# Antibody design review: an Algoriphagus response regulator receiver domain-containing protein

Target: MNEKLTIFYADDDLDDLEFFKLIIKQIGGNYEVVTHADGLELLEAINNPPPTPYLVFLDINMPKMNGLEVLKKLRESDKFKNLPVIMLSTTKDGPFVKQSLALGANYYVPKSSRFDELKQSIQHSLQMNWETFIPDHSNFTYSSN

Starting antibody Fv, with each chain numbered sequentially: VH: QVQLKQSDAELVKPGASVKISCKASGYTFDRYIMHWVKQKPEQGLDWIGYIITNDIGQKYNEKFKDKVTLTADKSSSTASMHLNSLTSEDSAVYFCKRRINNIDYWGQGTTLTVSS VL: DILMTQSHKFMSTSVGDRVSITCKASQDIKYKAAWYQQKPGRSPKVLIYSASYRETGVPDRFTGSGSGTDFTLTISNVQSEDLTDYFCQQEPDILRTFGVGTKLELK

Co-folded model of the target and the binder:
């Protein structure tokens, strides 16, 4: 599996965007990272001749269009209904996790405050076979146990 | 609450080296980016570089790469900037800065005076 | 290196006025510009990030605009506490350089 993968990441925290890019560089592999500071610019970017294959990481709390709104718009489109979307967020609130699952996210990854856990969670998400993974309440959220 | 406390002002002679420290307290991530900024009186701000405390990266403004070395100590939540071969051009206020959960935190600044 | 140029080091205004501070990047940085305010003896404070988004707690009278190479910070209804220094910064992760600043003074 050495096909180039484009990773879209939307988060309004500019240091988190840079930290994510550096984590991907450290993981290695054939990745291209494209970051956006809001959800609307992410949506605009993936509608222009998007590189394929690709997947999306989304923070929830963003200005203009938050991550749940981005997710909803992606799932309303036949073109993107099967696009892997991973929520990457600091919140662990059950309502946000449940809403992400209900809106059709593939995975929920809490932003760990520990580097090793965060890197492992991102690396795990990049290694998943999203074509065969069926999310439910028991498997939707990343756990490092 | 998150705070960045920088080391005290330094008065040093030309040719010496100095270490400016920045200690995080209140809420400590072991994954964070610490930026450093130089400000000379009545001049703009010069971005020096950043370091990530978990050894995955650092970057320097080319202007400073031979002057500055950034280090971090995760166990003490302290980032440090080492300046070598000091000249009067290095006299400035130096700031550390980090962003946590969409909030910018700046240290109070450390005044470095290089005087013959 | 990306240079951020603020053409006016000083600008005069009056309380209640509208003033626009400009900044030009030496190459296309899309929307990746920030604006900072700094009061004497204090550390810088971010006002605007990603060209147009106000940081939490920043008054509505501060507005950022622009893209590509040309960026503007607009202060409507200038208050006396706004008479201080403003810096633009490019945000791309390779180099994060600042402009030399614009000091806003009472006319």
């Amino acid at each position: 599996m050495n096909e180039k993968l484009t990773i879209f990441y939307a988060d309004d925290d500019l240091d988190d965007l840079e930290f994510f890019k550096l984590i991907i560089k450290q993981i290695g592999g054939n990745y291209e990272v494209v970051t956006h500071a809001d959800g609307l610019e992410l949506l605009e970017a993936i509608n222009n001749p998007p590189p394929t294959p690709y997947l999306v990481f989304l923070d929830i709390n963003m200005p203009k269009m938050n991550g749940l709104e981005v997710l909803k718009k992606l799932r309303e489109s036949d073109k993107f209904k099967n696009l892997p979307v991973i929520m990457l967020s600091t919140t662990k609130d059950g309502p946000f996790v449940k809403q992400s699952l209900a809106l059709g996210a593939n995975y929920y990854v809490p932003k760990s405050s520990r580097f090793d856990e965060l890197k492992q969670s991102i690396q795990h998400s990049l290694q998943m076979n999203w074509e065969t993974f069926i999310p439910d309440h028991s498997n939707f959220t990343y756990s490092s146990n | 609450q998150v705070q960045l406390k920088q080391s005290d002002a330094e008065l040093v002679k030309p040719g010496a080296s100095v270490k400016i420290s920045c200690k995080a307290s209140g809420y400590t991530f072991d994954r964070y980016i610490m930026h450093w900024v130089k400000q000379k009186p009545e001049q703009g701000l010069d971005w020096i570089g950043y370091i990530i405390t978990n050894d995955i990266g650092q970057k320097y403004n080319e202007k400073f790469k031979d002057k500055v070395t950034l280090t971090a100590d995760k166990s003490s939540s302290t980032a440090s900037m080492h300046l070598n071969s000091l000249t009067s051009e290095d006299s400035a206020v130096y700031f550390c800065k980090r962003r946590i959960n969409n909030i910018d935190y700046w240290g109070q600044g450390t005044t470095l005076t290089v005087s013959s | 290196d990306i240079l951020m140029t603020q053409s006016h080091k000083f600008m005069s205004t009056s309380v209640g006025d509208r003033v626009s501070i400009t900044c030009k990047a030496s190459q296309d940085i899309k929307y990746k510009a920030a604006w900072y305010q700094q009061k004497p003896g204090r550390s810088p404070k971010v006002l605007i990030y990603s060209a147009s988004y106000r940081e939490t707690g920043v008054p509505d009278r501060f507005t950022g605009s622009g893209s590509g190479t040309d960026f503007t910070l607009t202060i409507s209804n200038v208050q006396s506490e706004d008479l201080t220094d403003y810096f633009c910064q490019q945000e791309p992760d390779i180099l994060r350089t600042f402009g030399v600043g614009t000091k806003l003074e009472l006319k």

All structures and outcomes here are model predictions rather than experimental measurements.

## The light-chain loops and heavy CDR3

The first design combined light Y31->K in CDR1 with light D93->R in CDR3. The tyrosine grazed target A37 and E41, while the aspartate formed a salt bridge with target K21 and sat near the like-charged E18. The pair was predicted to diminish binding, and the starting sequence remained the working design. No reliable pose emerged, so the contacts could not explain the result.

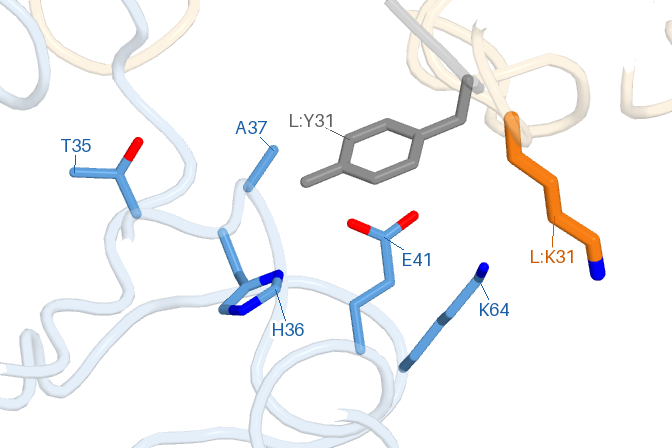
Light Y31->K near target A37, E41 and K64, with the old side chain gray, the new one orange and target residues blue. Dashes in these pictures mark polar contacts in a single prediction; the text goes by what most predictions agree on, which may be fewer bonds.

Next came heavy N101->K in CDR3 and light K30->R in CDR1. The asparagine only brushed target T90, and the lysine had no stable contact. These mutations were predicted to boost binding and entered the working design. Light R30 lay against target E41 and formed salt bridges with E41 and E44, whereas heavy K101 found no lasting partner. Arginine's broad charged group probably suited this acidic patch, although its contribution was not isolated.

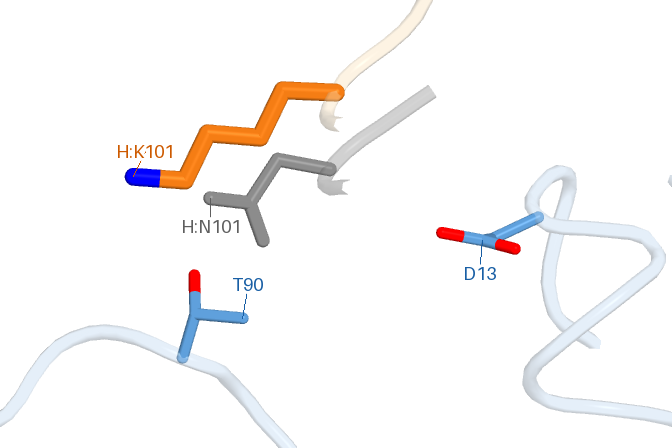
Heavy N101->K with target D13 and T90.

## Heavy CDR1 and CDR2

Heavy I33->P in CDR1 was paired with heavy I56->L in CDR2. Heavy I33 rested on target D15, E18 and F19, and heavy I56 on target F115. Binding was predicted to diminish sharply, and both mutations were dropped. The complex could not be modelled with confidence. Proline may have distorted the loop, since it restricts the backbone and lacks an amide hydrogen.

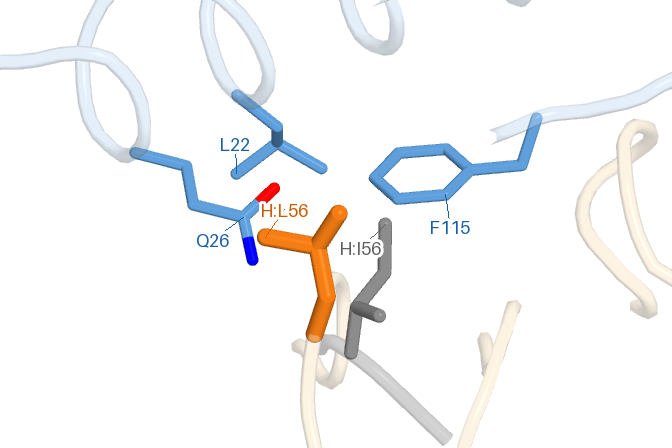
Heavy I56->L with target L22, Q26 and F115.

Heavy T28->D and F29->Q altered neighbouring CDR1 positions. The threonine lightly touched target S113, and the phenylalanine by then had no consistent contact. Together they were predicted to boost binding, and both were kept. Heavy Q29 packed against target S113, heavy D28 still only skimmed it, and light Y53 gained contact with target K64. Polar side chains may have fitted better beside the target's serine-rich loop.

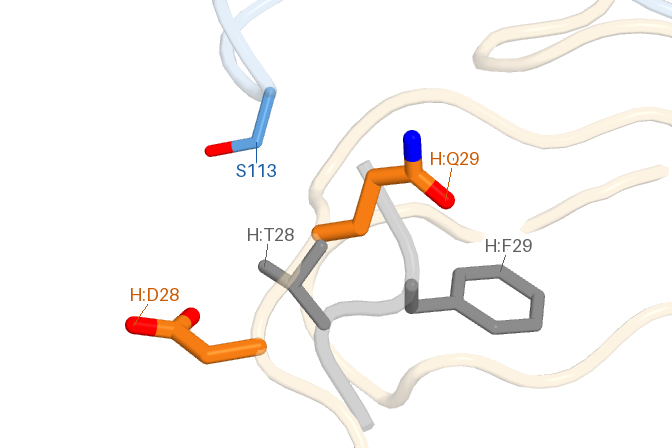
Heavy T28->D and F29->Q beside target S113, with the old binder superimposed on the new pose.

## The acidic patches and the helix face

The following design carried heavy R99->Y in CDR3 and the reversion light R30->K. Heavy R99 sat at the edge of target D13 and D15, while light R30 bridged to target E41 and E44. The combination was predicted to diminish binding and was set aside. Heavy Y99 just reached target D15, and light K30 brushed target E41 without either salt bridge. This supported arginine at light 30, though removing a positive charge near the target's aspartates could also have mattered.

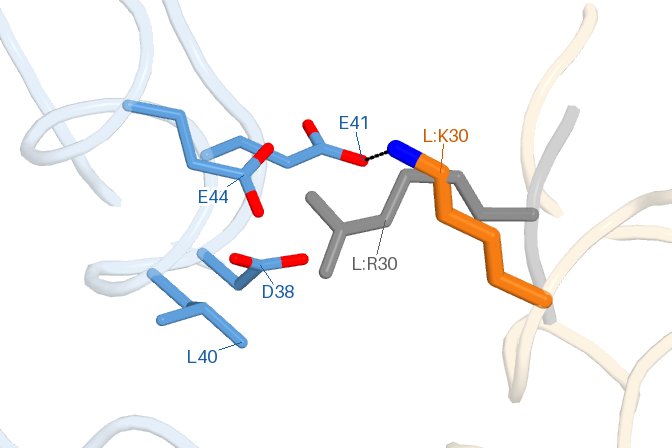
Light R30->K with target D38, L40, E41 and E44.

Heavy I56->G was then combined with light I94->M in CDR3. These isoleucines lay against target F115 and E18, respectively. The pair was predicted to boost binding greatly and joined the working design. Light M94 reached target L14 as well as E18. Heavy G56 only grazed target L22, but nearby heavy N54 gained packing on target F115 and a hydrogen bond from its backbone to target Q26. Hydrogen bonds from heavy H35 to target D15 and heavy Y50 to target E18 disappeared. Glycine may have let CDR2 settle differently while flexible methionine extended the hydrophobic contact.

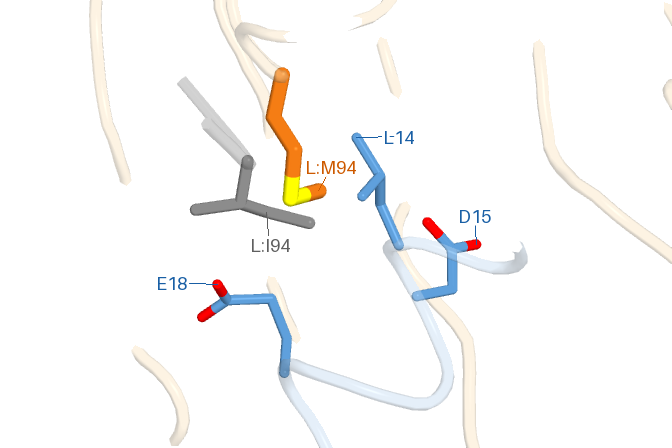
Light I94->M with target L14, D15 and E18.

Another design joined heavy N54->A in CDR2 to heavy N102->H in CDR3. Heavy N54 held its contacts with target Q26 and F115, and heavy N102 hydrogen-bonded to target T90. The mutations were predicted to diminish binding substantially, and neither was retained. Alanine kept the F115 contact but lost the Q26 bond, histidine had no stable partner, and a salt bridge from heavy R99 to target D13 vanished. A new bridge from heavy K101 to target D11 apparently did not compensate.

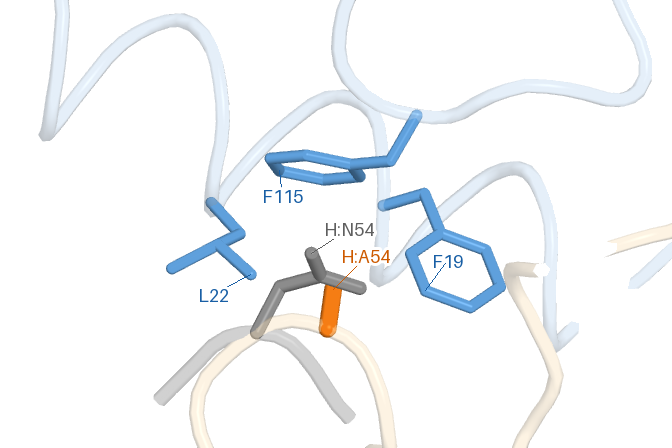
Heavy N54->A with target F19, L22 and F115.

Heavy N54->A was also tried with heavy R99->K, replacing the residue bonded to target Q26 and the arginine paired with target D13. This design was predicted to diminish binding and was discarded. Lysine preserved the D13 salt bridge, but the Q26 bond was again missing, as were backbone bonds from heavy D28 and D30 to target S113. Because the Q26 bond used the antibody's backbone, asparagine may have helped by shaping the loop.

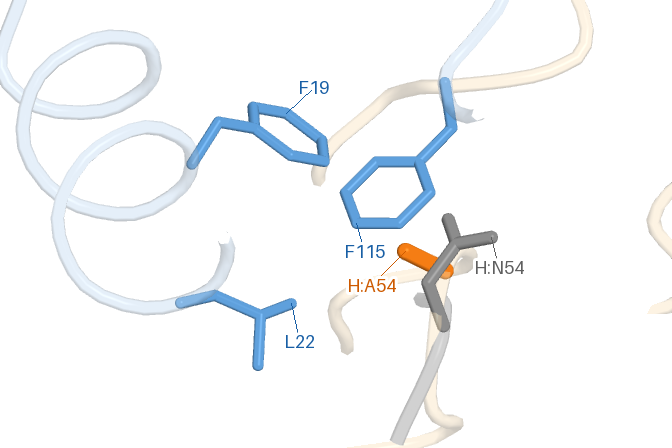
Heavy N54->A, from the design with heavy R99->K, beside target F19, L22 and F115.

## Around target S113, T90 and D13

Heavy D30->L in CDR1 came with heavy D104->E in CDR3. Heavy D30 hydrogen-bonded to the backbone of target S113 and F115 and formed a salt bridge with target R114, while heavy D104 had no persistent contact. Predicted binding diminished steeply, leaving the working design unchanged. The pose shifted, leucine merely brushed target S113, and heavy D28 lost its bonds to target S113 and R114. Heavy E104 made no steady contact either. The likeliest cause was the loss of a carboxylate that anchored this polar network.

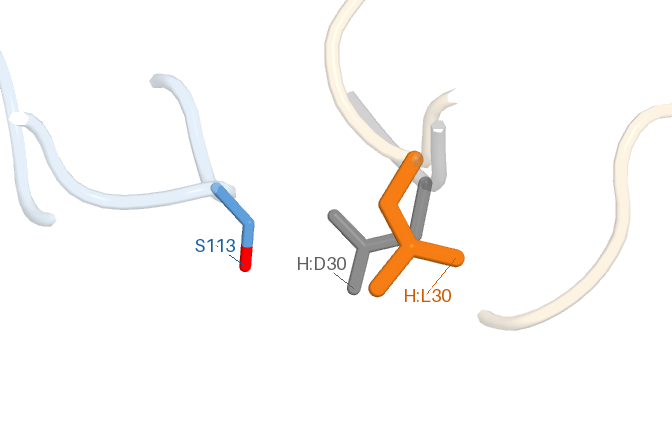
Heavy D30->L near target S113, with the old binder superimposed on the new pose.

Heavy Y27->L and N102->F replaced a CDR1 tyrosine resting on target S113 and the asparagine bonded to target T90. They were predicted to diminish binding and were not carried forward. Leucine made no lasting contact, phenylalanine only skimmed target D12 and N61, and heavy R99 lost its bridge to target D13. As with histidine, a ring at heavy 102 seemed a poor substitute for the small amide.

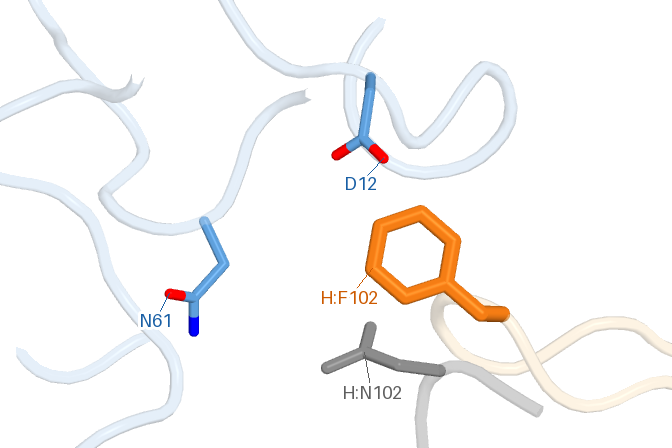
Heavy N102->F near target D12 and N61, with the old binder superimposed on the new pose.

Heavy R99->K returned alongside light S52->D in CDR2. The arginine paired with target D13, and the serine had no regular partner. Predicted binding was essentially unchanged, so the working design stayed. Lysine maintained the D13 salt bridge, and light D52 added one to target K64. Either basic residue therefore seemed workable at heavy 99, unless the two mutations offset each other.

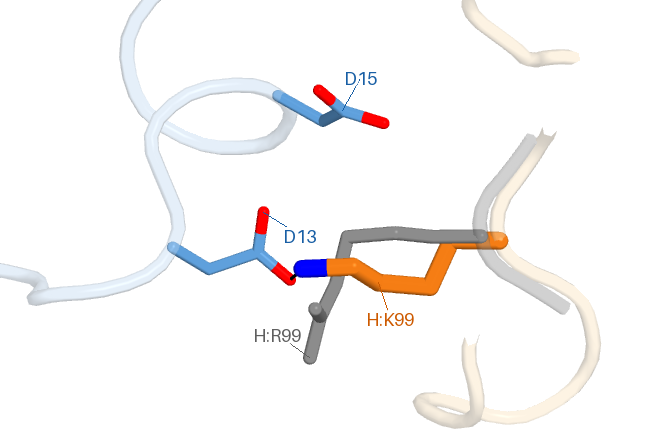
Heavy R99->K with target D13 and D15.

## Around target F19 and F115

Heavy N54->A was next paired with light D93->T. The asparagine contacted target Q26 and F115, whereas the aspartate no longer had a stable partner. The design was predicted to diminish binding markedly and was dropped. Threonine barely reached target L14, and alanine once more kept F115 but lost Q26. Similar results with different partners implicated heavy N54->A, although it was never tested alone.

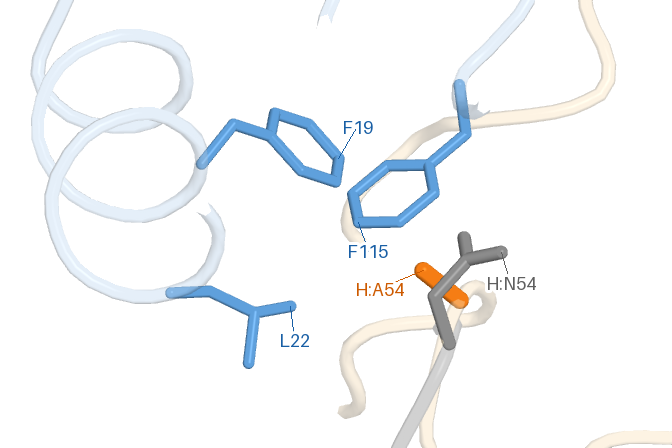
Heavy N54->A, from the design with light D93->T, beside target F19, L22 and F115.

Heavy I33->H and I52->F introduced rings in CDR1 and CDR2. Both isoleucines packed against target E18 and F19, and heavy I33 also touched target D15. This pair was predicted to diminish binding strongly and was left out. Histidine hydrogen-bonded to target D15 and phenylalanine reached target L22 and F115, but both left E18. Bonds were also lost from heavy N54, heavy R99 and light K32 to target Q26, D13 and D38, respectively. The rings may have crowded the helix face and displaced surrounding contacts.

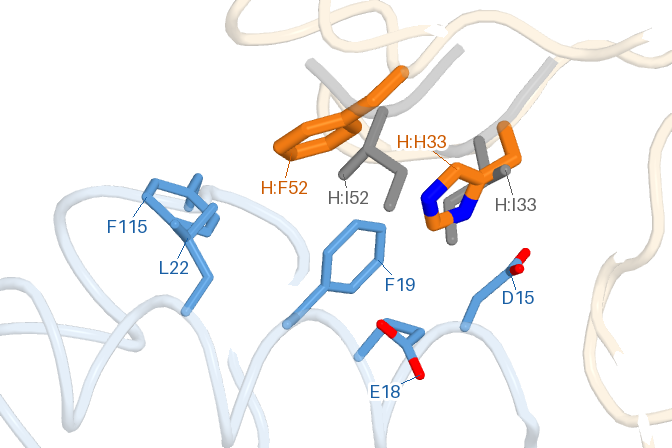
Heavy I33->H and I52->F with target D15, E18, F19, L22 and F115.

Heavy D28->A and R31->L both lay in CDR1. The aspartate bonded to target S113 and R114. The arginine formed a salt bridge with target D16, hydrogen-bonded to the backbone of target S112, and packed on target F19, F115 and L118. Binding was predicted to diminish heavily, and neither mutation was adopted. Alanine had no stable contact, leucine offered only packing on target F19, S113 and F115, and heavy D30 lost its hold on target S113 and R114. Hydrophobic contact apparently could not replace the charged network.

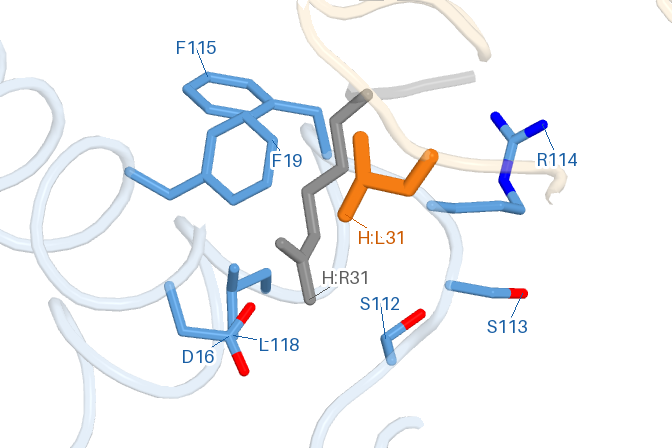
Heavy R31->L with target D16, F19, S112, S113, R114, F115 and L118.

## What the target wants from a binder

The best design carried heavy T28->D, F29->Q, I56->G and N101->K with light K30->R and I94->M. It was predicted to boost binding greatly over the start, with a confidently modelled interface.

Final sequence: VH: QVQLKQSDAELVKPGASVKISCKASGYDQDRYIMHWVKQKPEQGLDWIGYIITNDGGQKYNEKFKDKVTLTADKSSSTASMHLNSLTSEDSAVYFCKRRIKNIDYWGQGTTLTVSS VL: DILMTQSHKFMSTSVGDRVSITCKASQDIRYKAAWYQQKPGRSPKVLIYSASYRETGVPDRFTGSGSGTDFTLTISNVQSEDLTDYFCQQEPDMLRTFGVGTKLELK

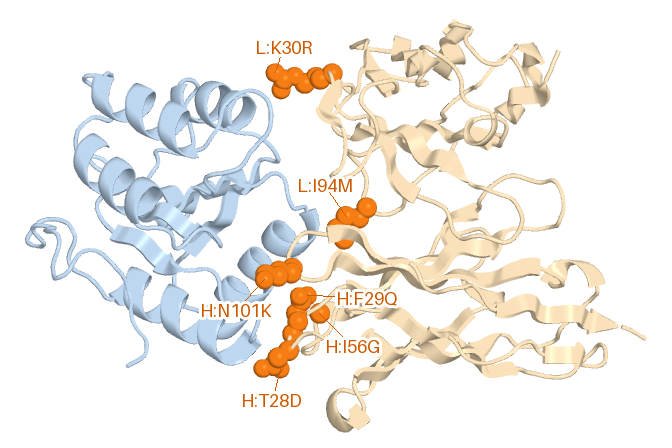
The final complex, with the target pale blue, the binder pale orange and side chains that differ from the start as orange spheres.

Every mutation was tested in a pair, so preferences at single positions remained inferences. The predictions favored a polar heavy CDR1 against the target's S112 to F115 stretch, with heavy Y27 and Q29 on S113 and heavy D28 and D30 facing R114. Heavy R31 supplied both a charge for target D16 and a long side chain for the hydrophobic patch around target F19.

On the helix face, they favored isoleucine at heavy 33 and 52 and methionine at light 94, together with heavy N54 and G56 in CDR2. The target's acidic surface suited basic partners: arginine or lysine at heavy 99 for D13, light R30 for E41, and light K32 for D38 and E41. Heavy N102 provided an amide for target T90, and light Y31 and Y53 covered target P63 and K64.

The predictions argued against replacing heavy CDR1's charges with hydrophobic residues, placing rings at heavy 33, 52 or 102, and trimming heavy N54 to alanine.